Biochemist: This site on YgiN, a quinol monooxygenase from Bacillales, mixes greasy side chains with charged ones and strand backbone. A nanobody has to cover it without leaving polar groups unpartnered.

The target is: MSKYSLLGKFTVQEGKRDTLTDILLKAAESMMNLDECQIYLVNISEVELNTVYVYEVWRDEEAHQASLTLEATQTLIKRAKPIITGMERICTLKTVGGKGV

The starting nanobody is: EVQLVESGGGLVQPGGSLRLSCAASGRTDSIFAIGWFRQAPGQEREFVALILIYYGYTDYSDSAKGRFTISRDNAKNTVYLQMNSLKPEDTGVYFCAADLLGSEDYDYWGQGTQVTVSS

Predicted starting complex, target first:
Amino acid sequence: MSKYSLLGKFTVQEGKRDTLTDILLKAAESMMNLDECQIYLVNISEVELNTVYVYEVWRDEEAHQASLTLEATQTLIKRAKPIITGMERICTLKTVGGKGV
Amino acid sequence: EVQLVESGGGLVQPGGSLRLSCAASGRTDSIFAIGWFRQAPGQEREFVALILIYYGYTDYSDSAKGRFTISRDNAKNTVYLQMNSLKPEDTGVYFCAADLLGSEDYDYWGQGTQVTVSS
């Protein structure tokens, strides 16, 4: 019933935020074909100029873990890893309902 | 920069268990993955298991699957390798290594810890 959600923070090399955003938006496009992923949002801040936040909602944790084996996901990771300087999972959440889910 | 220190090796009988620890310090927020590798005398270093720190995803070599479990204690910046059902073939020096963000390969290695499985 409840869903598996997470908010991640990615710190990126100066001048590379648009590049990371483009990489992550391509990942979001690949998630459109994956029913297990209900929300995949790429967010930027007007204050934190070298960060990107990603909010994800998955059917369950197993579905999220399985997505990491997909070729599209591994391609995303390979492209993003060289330009990211930090990765932090801000929180992992149990989504109990709401608009859009 | 990152420093890695392994511990937990020792001598065990076949069928026994050991838990190895890899304590990370320094810029631990830059760690993409921690991997465990092992090397027997006269052999190439071989992959055993990995964990992607942000994602929690784990993967194992064929020889480790079903017997070994990699895990992490976020509060301690420590990655564990629980090794069960040990065989003489598992004997070797076990290294943890860090694959850092902004690089393409494992660049930081611990000193290694000896595991000996012998009756």

Numbering runs sequentially along each chain, without an antibody scheme. How do they meet?

Structural biologist: Binder Phe32 in CDR1 rests on a helix, CDR2 spans strands and helices, and CDR3 gathers around target Lys81 and the stretch from Ile84 to Met87. All structures and outcomes here are computed, and none is confirmed by experiment.

Biochemist: The first round is D29T/E104G. What happens?

Structural biologist: Predicted affinity is higher, and this becomes the running best. In CDR1, Asp29 only grazes target Gly86 and Met87, whereas Thr29 makes a backbone-to-backbone hydrogen bond with Met87. In CDR3, Glu104 hardly reaches the target, while Gly104 bonds to target Lys81 through its backbone, as binder Ser103 stops doing so. Neither replacement can be credited alone.

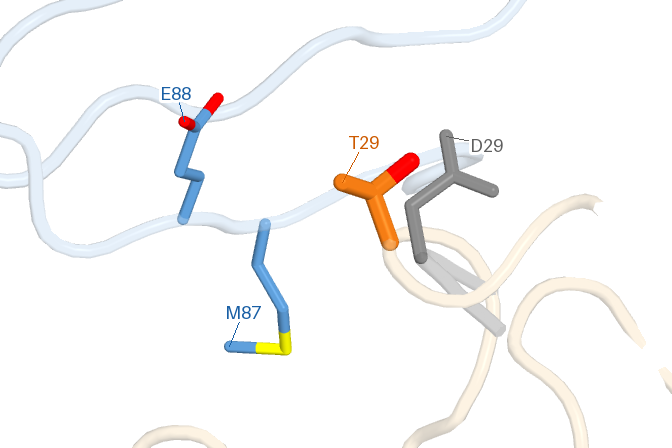
D29T beside target Met87 and Glu88, with the old side chain gray, the new one orange and target residues blue. These views use one predicted model apiece and draw its polar contacts as dashes; some don't hold up in repeat predictions, and the text doesn't count them.

Biochemist: What about Y54W in CDR2?

Structural biologist: It brings a large predicted loss. Tyr54 lies against target Gly8, Phe10, Met87, Glu88 and Arg89, with a backbone hydrogen bond to Arg89. The tryptophan variant cannot be placed reliably, so a poor fit of the larger ring on these strands is only an inference.

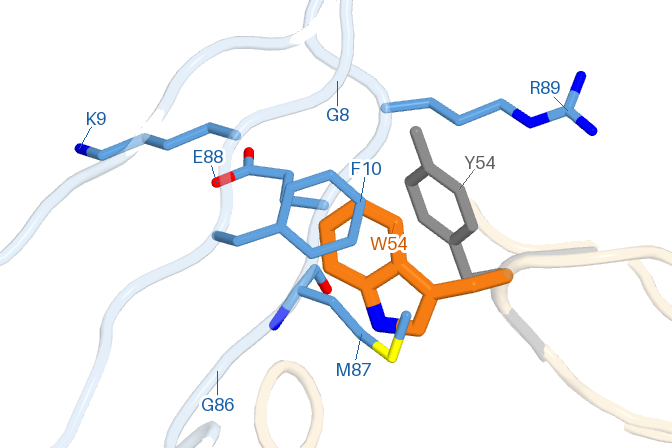
Y54W laid onto the earlier design's pose, near target Gly8, Phe10, Met87 and Arg89.

Biochemist: And Y54P?

Structural biologist: Predicted affinity is far lower, again without a trustworthy binding geometry. Proline removes the aromatic ring and restricts the backbone, and either could matter. Tyr54 stays.

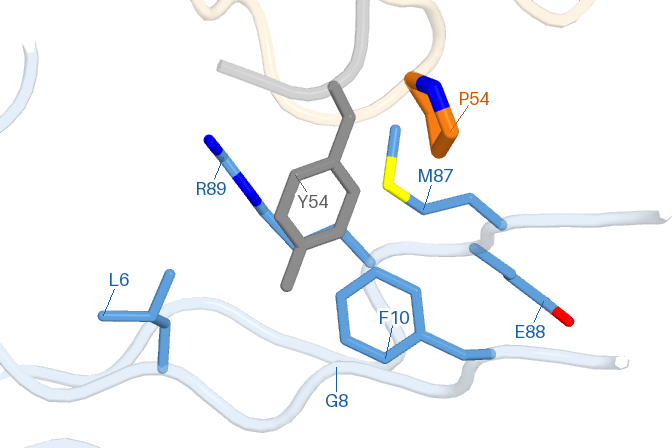
Y54P with target Phe10, Met87, Glu88 and Arg89.

Biochemist: How does G102S in CDR3 fare?

Structural biologist: It is predicted to be neutral, so glycine stays. Gly102 makes backbone-to-backbone hydrogen bonds with target Lys81 and Ile84. Serine keeps the first and bonds to target Gln13 and the backbone of Pro82 and Ile84. Those bonds may merely repay the cost of taking polar groups out of water.

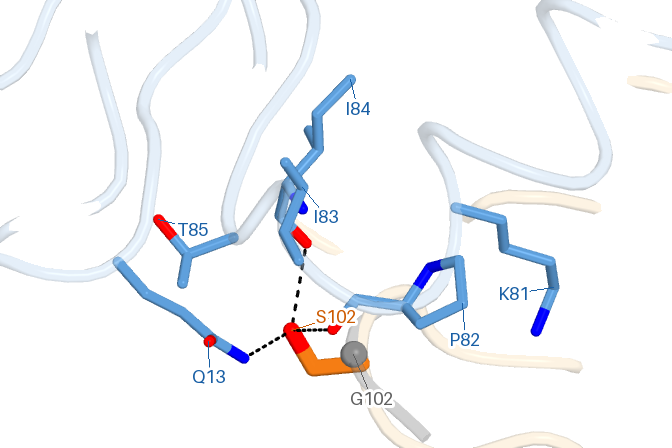
G102S with target Gln13, Lys81, Pro82 and Ile84.

Biochemist: What does Y55W do in CDR2?

Structural biologist: It gives a predicted gain and joins the running best. Tyr55 contacts target Leu68, Ile77 and Met87; tryptophan keeps these and reaches Phe10, while its backbone hydrogen bond moves from Gln65 to Arg89. The broader ring probably fills this hydrophobic patch better.

The neighbors adjust too: binder Phe32 meets target Met87, binder Leu52 meets Ile77, and the backbone of binder Gly56 takes up Gln65. Binder Leu100 and Gly102 give up their backbone bonds to the target.

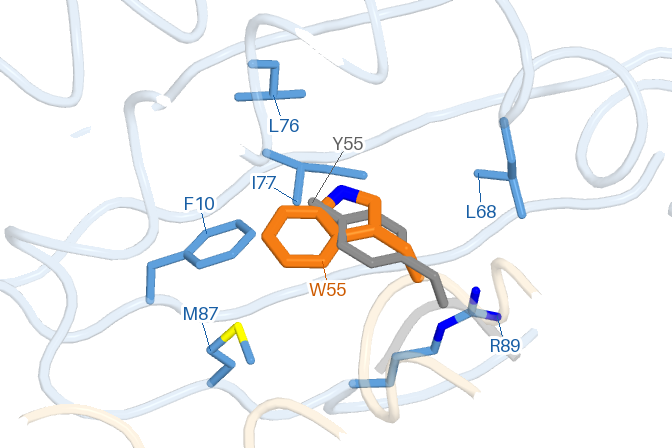
Y55W among target Phe10, Leu68, Ile77 and Met87.

Biochemist: Next is D99E/G104D, both in CDR3.

Structural biologist: The pair is computed to be favorable and is carried forward. Glu99 preserves the salt bridge that Asp99 makes with target Lys81. Gly104 by now has no stable contact, but Asp104 adds a salt bridge to that lysine, and binder Ser103 regains its backbone bond there. Carboxylates suit the lysine's positive charge, though this round cannot separate the replacements.

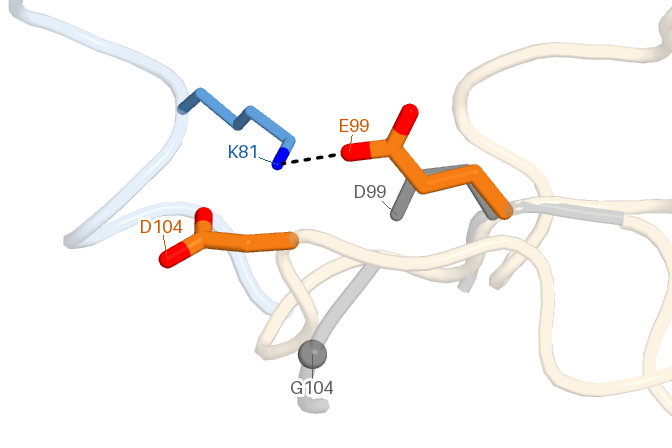
D99E/G104D around target Lys81.

Biochemist: What comes of L52F/L101F?

Structural biologist: Predicted affinity is lower, so both leucines stay. In CDR2, Phe52 touches target Ile77 as leucine does. In CDR3, Leu101 lies along target Ile84, Thr85, Gly86 and Met87, while Phe101 trades Thr85 and Gly86 for Lys81. Binder Ser30 gains a bond to the Thr85 backbone, but Asp104 loses its salt bridge. The ring may disturb the lysine's surroundings, although either replacement could be responsible.

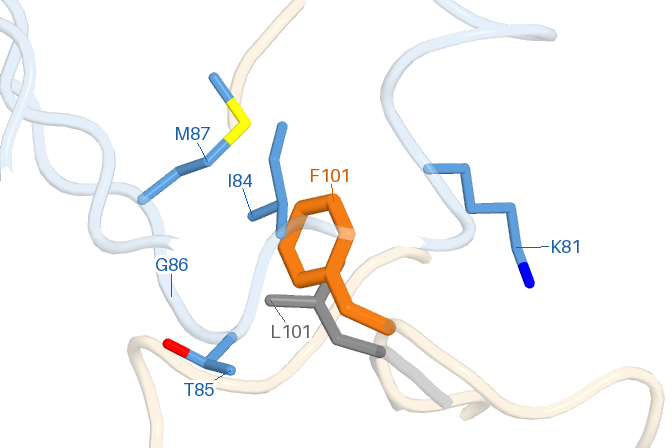
L101F with target Lys81, Ile84, Thr85, Gly86 and Met87.

Biochemist: And W55D?

Structural biologist: That is predicted to be strongly deleterious. Of the tryptophan's target partners, aspartate retains only Leu68, and binder Gly56 loses its bond to Gln65. A short, charged side chain presumably leaves the greasy patch uncovered and is costly to bury.

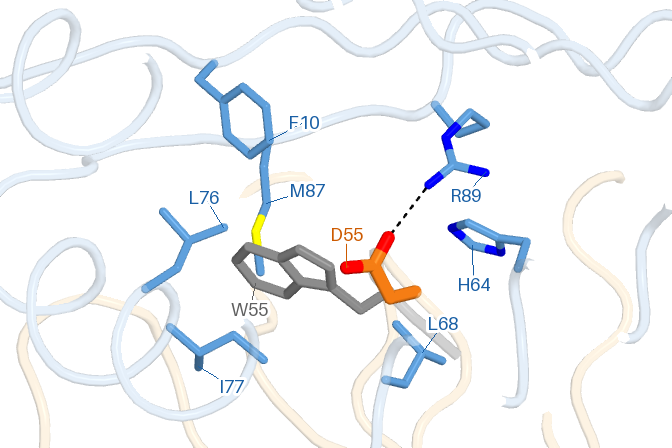
W55D with target Phe10, Leu68, Ile77 and Met87.

Biochemist: What about W55Y, restoring the starting residue?

Structural biologist: The predicted loss is large, and Trp55 stays. Tyrosine holds target Leu68, Ile77 and Met87 but misses Phe10. Binder Gly56 again loses its bond, although Glu99 gains packing against target Lys81. An aromatic ring alone appears insufficient; the indole's reach seems to matter.

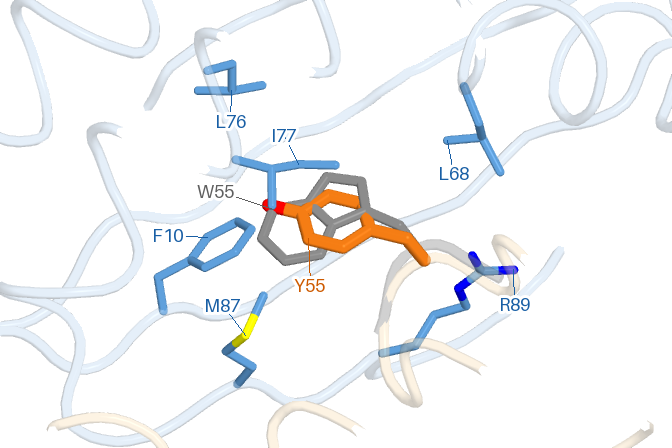
W55Y with target Phe10, Leu68, Ile77 and Met87.

Biochemist: How does G56P/L100Y turn out?

Structural biologist: It is computed to be highly unfavorable and is dropped. In CDR2, Pro56 rests against target Gln65 and Leu68 but lacks glycine's backbone bond to Gln65, plausibly because proline has no amide hydrogen. In CDR3, Leu100 brushes target Lys81, Tyr100 finds no lasting partner, and Ser103 loses its bond. The cost could come from either loop.

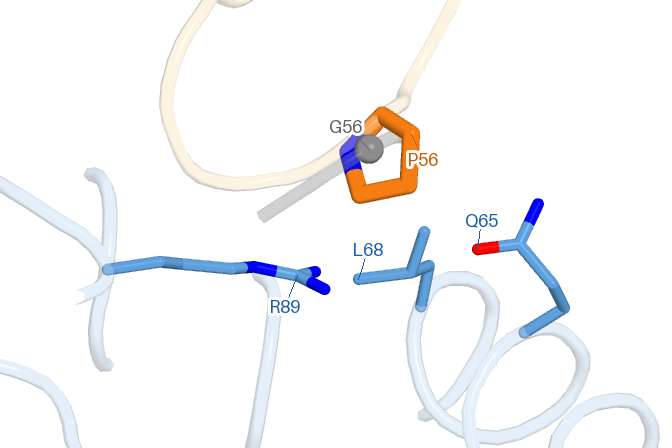
G56P with target Gln65, Leu68 and Arg89.

Biochemist: What does D104G do by itself?

Structural biologist: Predicted affinity is about unchanged, and the running best keeps Asp104. Glycine gives up the salt bridge to target Lys81, and binder Ser103 loses its bond, while binder Thr29 picks up target Glu88. That salt bridge therefore seems to add little, which points to Glu99 as the likelier source of the earlier paired gain. The contacts don't show why it would outdo aspartate.

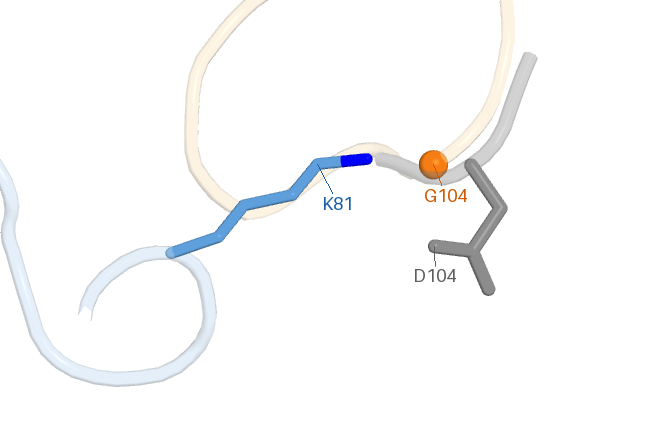
D104G beside target Lys81.

Biochemist: Then Y54V/Y57F, both in CDR2?

Structural biologist: There is a large predicted loss, and both tyrosines stay. Tyr54 covers the target strands and Tyr57 touches target Leu68, but the variant has no dependable pose to compare. Losing Tyr54 is the natural suspect given the earlier rounds, though Phe57 may contribute.

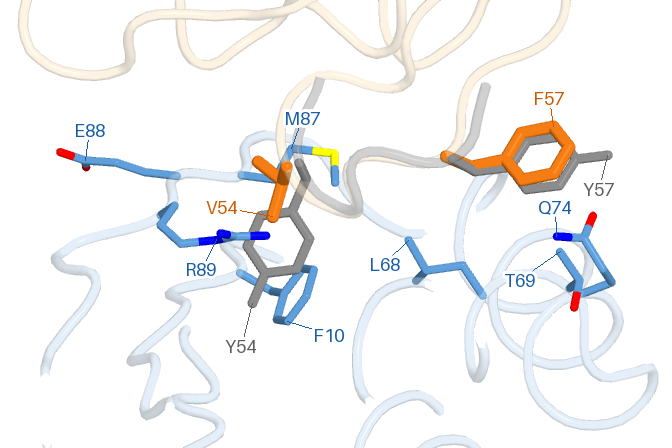
Y54V/Y57F with target Phe10, Leu68, Met87 and Arg89.

Biochemist: What happens with F32A in CDR1?

Structural biologist: Predicted affinity is much lower. Phe32 sits against target Ile77, Lys81 and Met87, whereas alanine only skims the last two. Binder Ser103 and Asp104 also let go of Lys81, so the ring may both cover nonpolar surface and position the lysine.

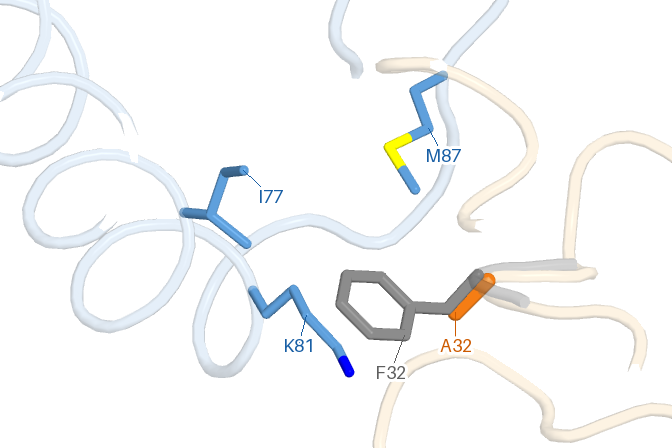
F32A with target Ile77, Lys81 and Met87.

Biochemist: And Y57F/L101Y?

Structural biologist: The pair is predicted to be deleterious and is not kept. Without its hydroxyl, residue 57 scarcely meets target Leu68. Tyr101 retains leucine's partners and adds target Lys81, and binder Ser30 and Gly102 gain hydrogen bonds. However, binder Tyr54 loses target Gly8, Phe10 and its bond to Arg89. New contacts around CDR3 may come at the expense of CDR2's seating.

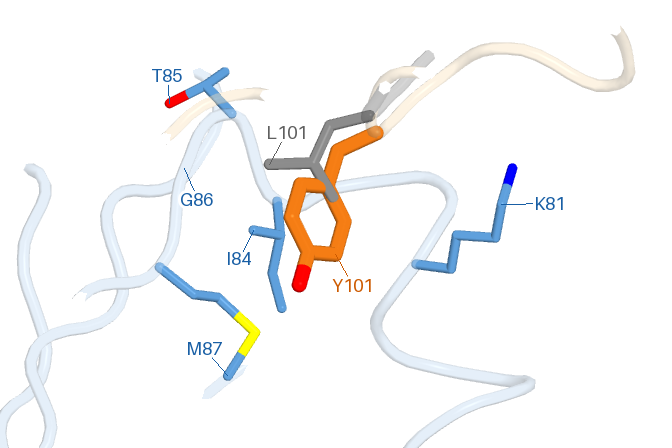
L101Y with target Lys81, Ile84, Thr85, Gly86 and Met87.

Biochemist: How about L52P?

Structural biologist: It is computed to be very unfavorable, so Leu52 remains. Proline loses leucine's contact with target Ile77. Binder Trp55 shifts from target Leu68 toward Leu24, Leu76 and Ala80, and binder Tyr54 and Gly56 lose their backbone bonds. This suggests that leucine helps shape the whole loop.

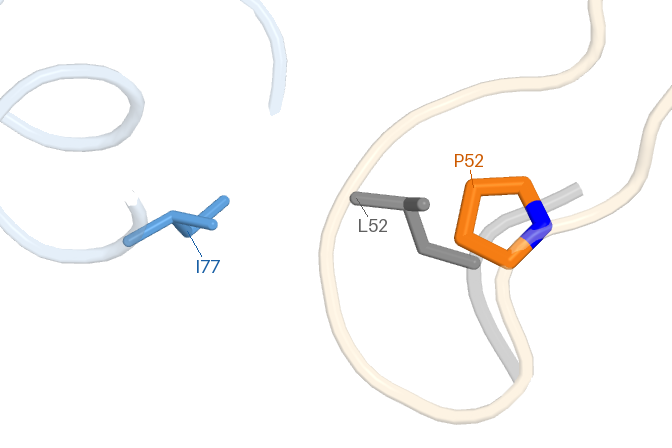
L52P beside target Ile77.

Biochemist: What does F32L give?

Structural biologist: A large predicted loss, leaving Phe32 in place. Leucine keeps target Lys81 but not Ile77 or Met87, and binder Ser103 and Asp104 again release the lysine. Taken with alanine, this implies that the position needs the ring's breadth as well as hydrophobicity.

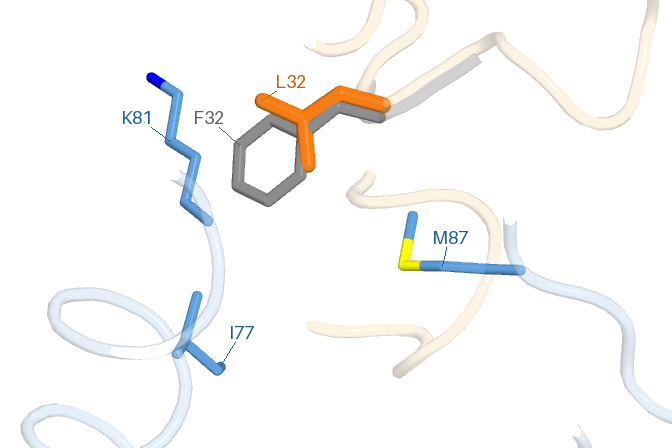
F32L with target Ile77, Lys81 and Met87.

Biochemist: And L52I/Y54W?

Structural biologist: Predicted affinity is far lower, and the running best stands. Ile52 loses target Ile77. Trp54 keeps most of tyrosine's contacts, including the backbone bond, but exchanges packing on target Arg89 for Lys9. Binder Trp55 adds target Leu76, binder Tyr57 moves from Leu68 to Gln74, and binder Gly56 and Ser103 lose their bonds. The loop seems to sit differently. Since Y54W is poor alone, isoleucine's own effect is unclear.

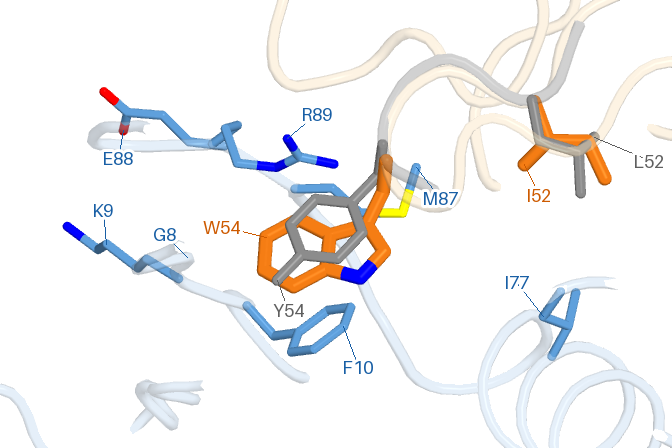
L52I/Y54W with target Lys9, Phe10, Ile77, Met87 and Arg89.

Biochemist: Which design is best overall?

Structural biologist: The one from round six, which differs from the start by D29T/Y55W/D99E/E104D. Its predicted affinity is far higher than the starting nanobody's, and its interface is modelled with confidence.

Its sequence is: EVQLVESGGGLVQPGGSLRLSCAASGRTTSIFAIGWFRQAPGQEREFVALILIYWGYTDYSDSAKGRFTISRDNAKNTVYLQMNSLKPEDTGVYFCAAELLGSDDYDYWGQGTQVTVSS

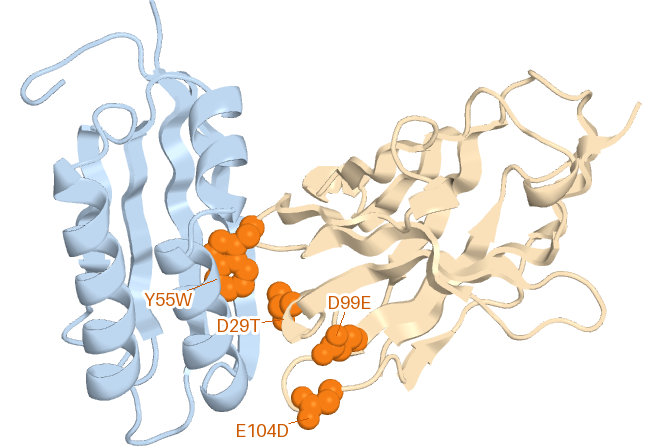
The whole final complex, with the target pale blue, the binder pale orange and side chains that differ from the start as orange spheres.

Biochemist: So what does this target want from a binder?

Structural biologist: The predictions favor an aromatic core with a particular ring at each position: Tyr54 on the target strands, Trp55 spanning target Phe10, Leu68, Ile77 and Met87, and Phe32 over target Ile77, Lys81 and Met87. Around it they favor leucines at binder positions 52 and 101, Gly56 with its backbone free to bond, and Glu99 facing target Lys81, though much of that evidence comes from paired replacements. Thr29 and Tyr57 are retained without being tested alone, and Asp104 appears optional.

They disfavor charge or a smaller ring at 55, aliphatic side chains at 32, any tested replacement of Tyr54, and proline in CDR2. Aromatics at 101 also fare worse, at least in the pairs tried. Extra polar contacts from 102 or 104 bring little predicted benefit, so the fit of the core comes first.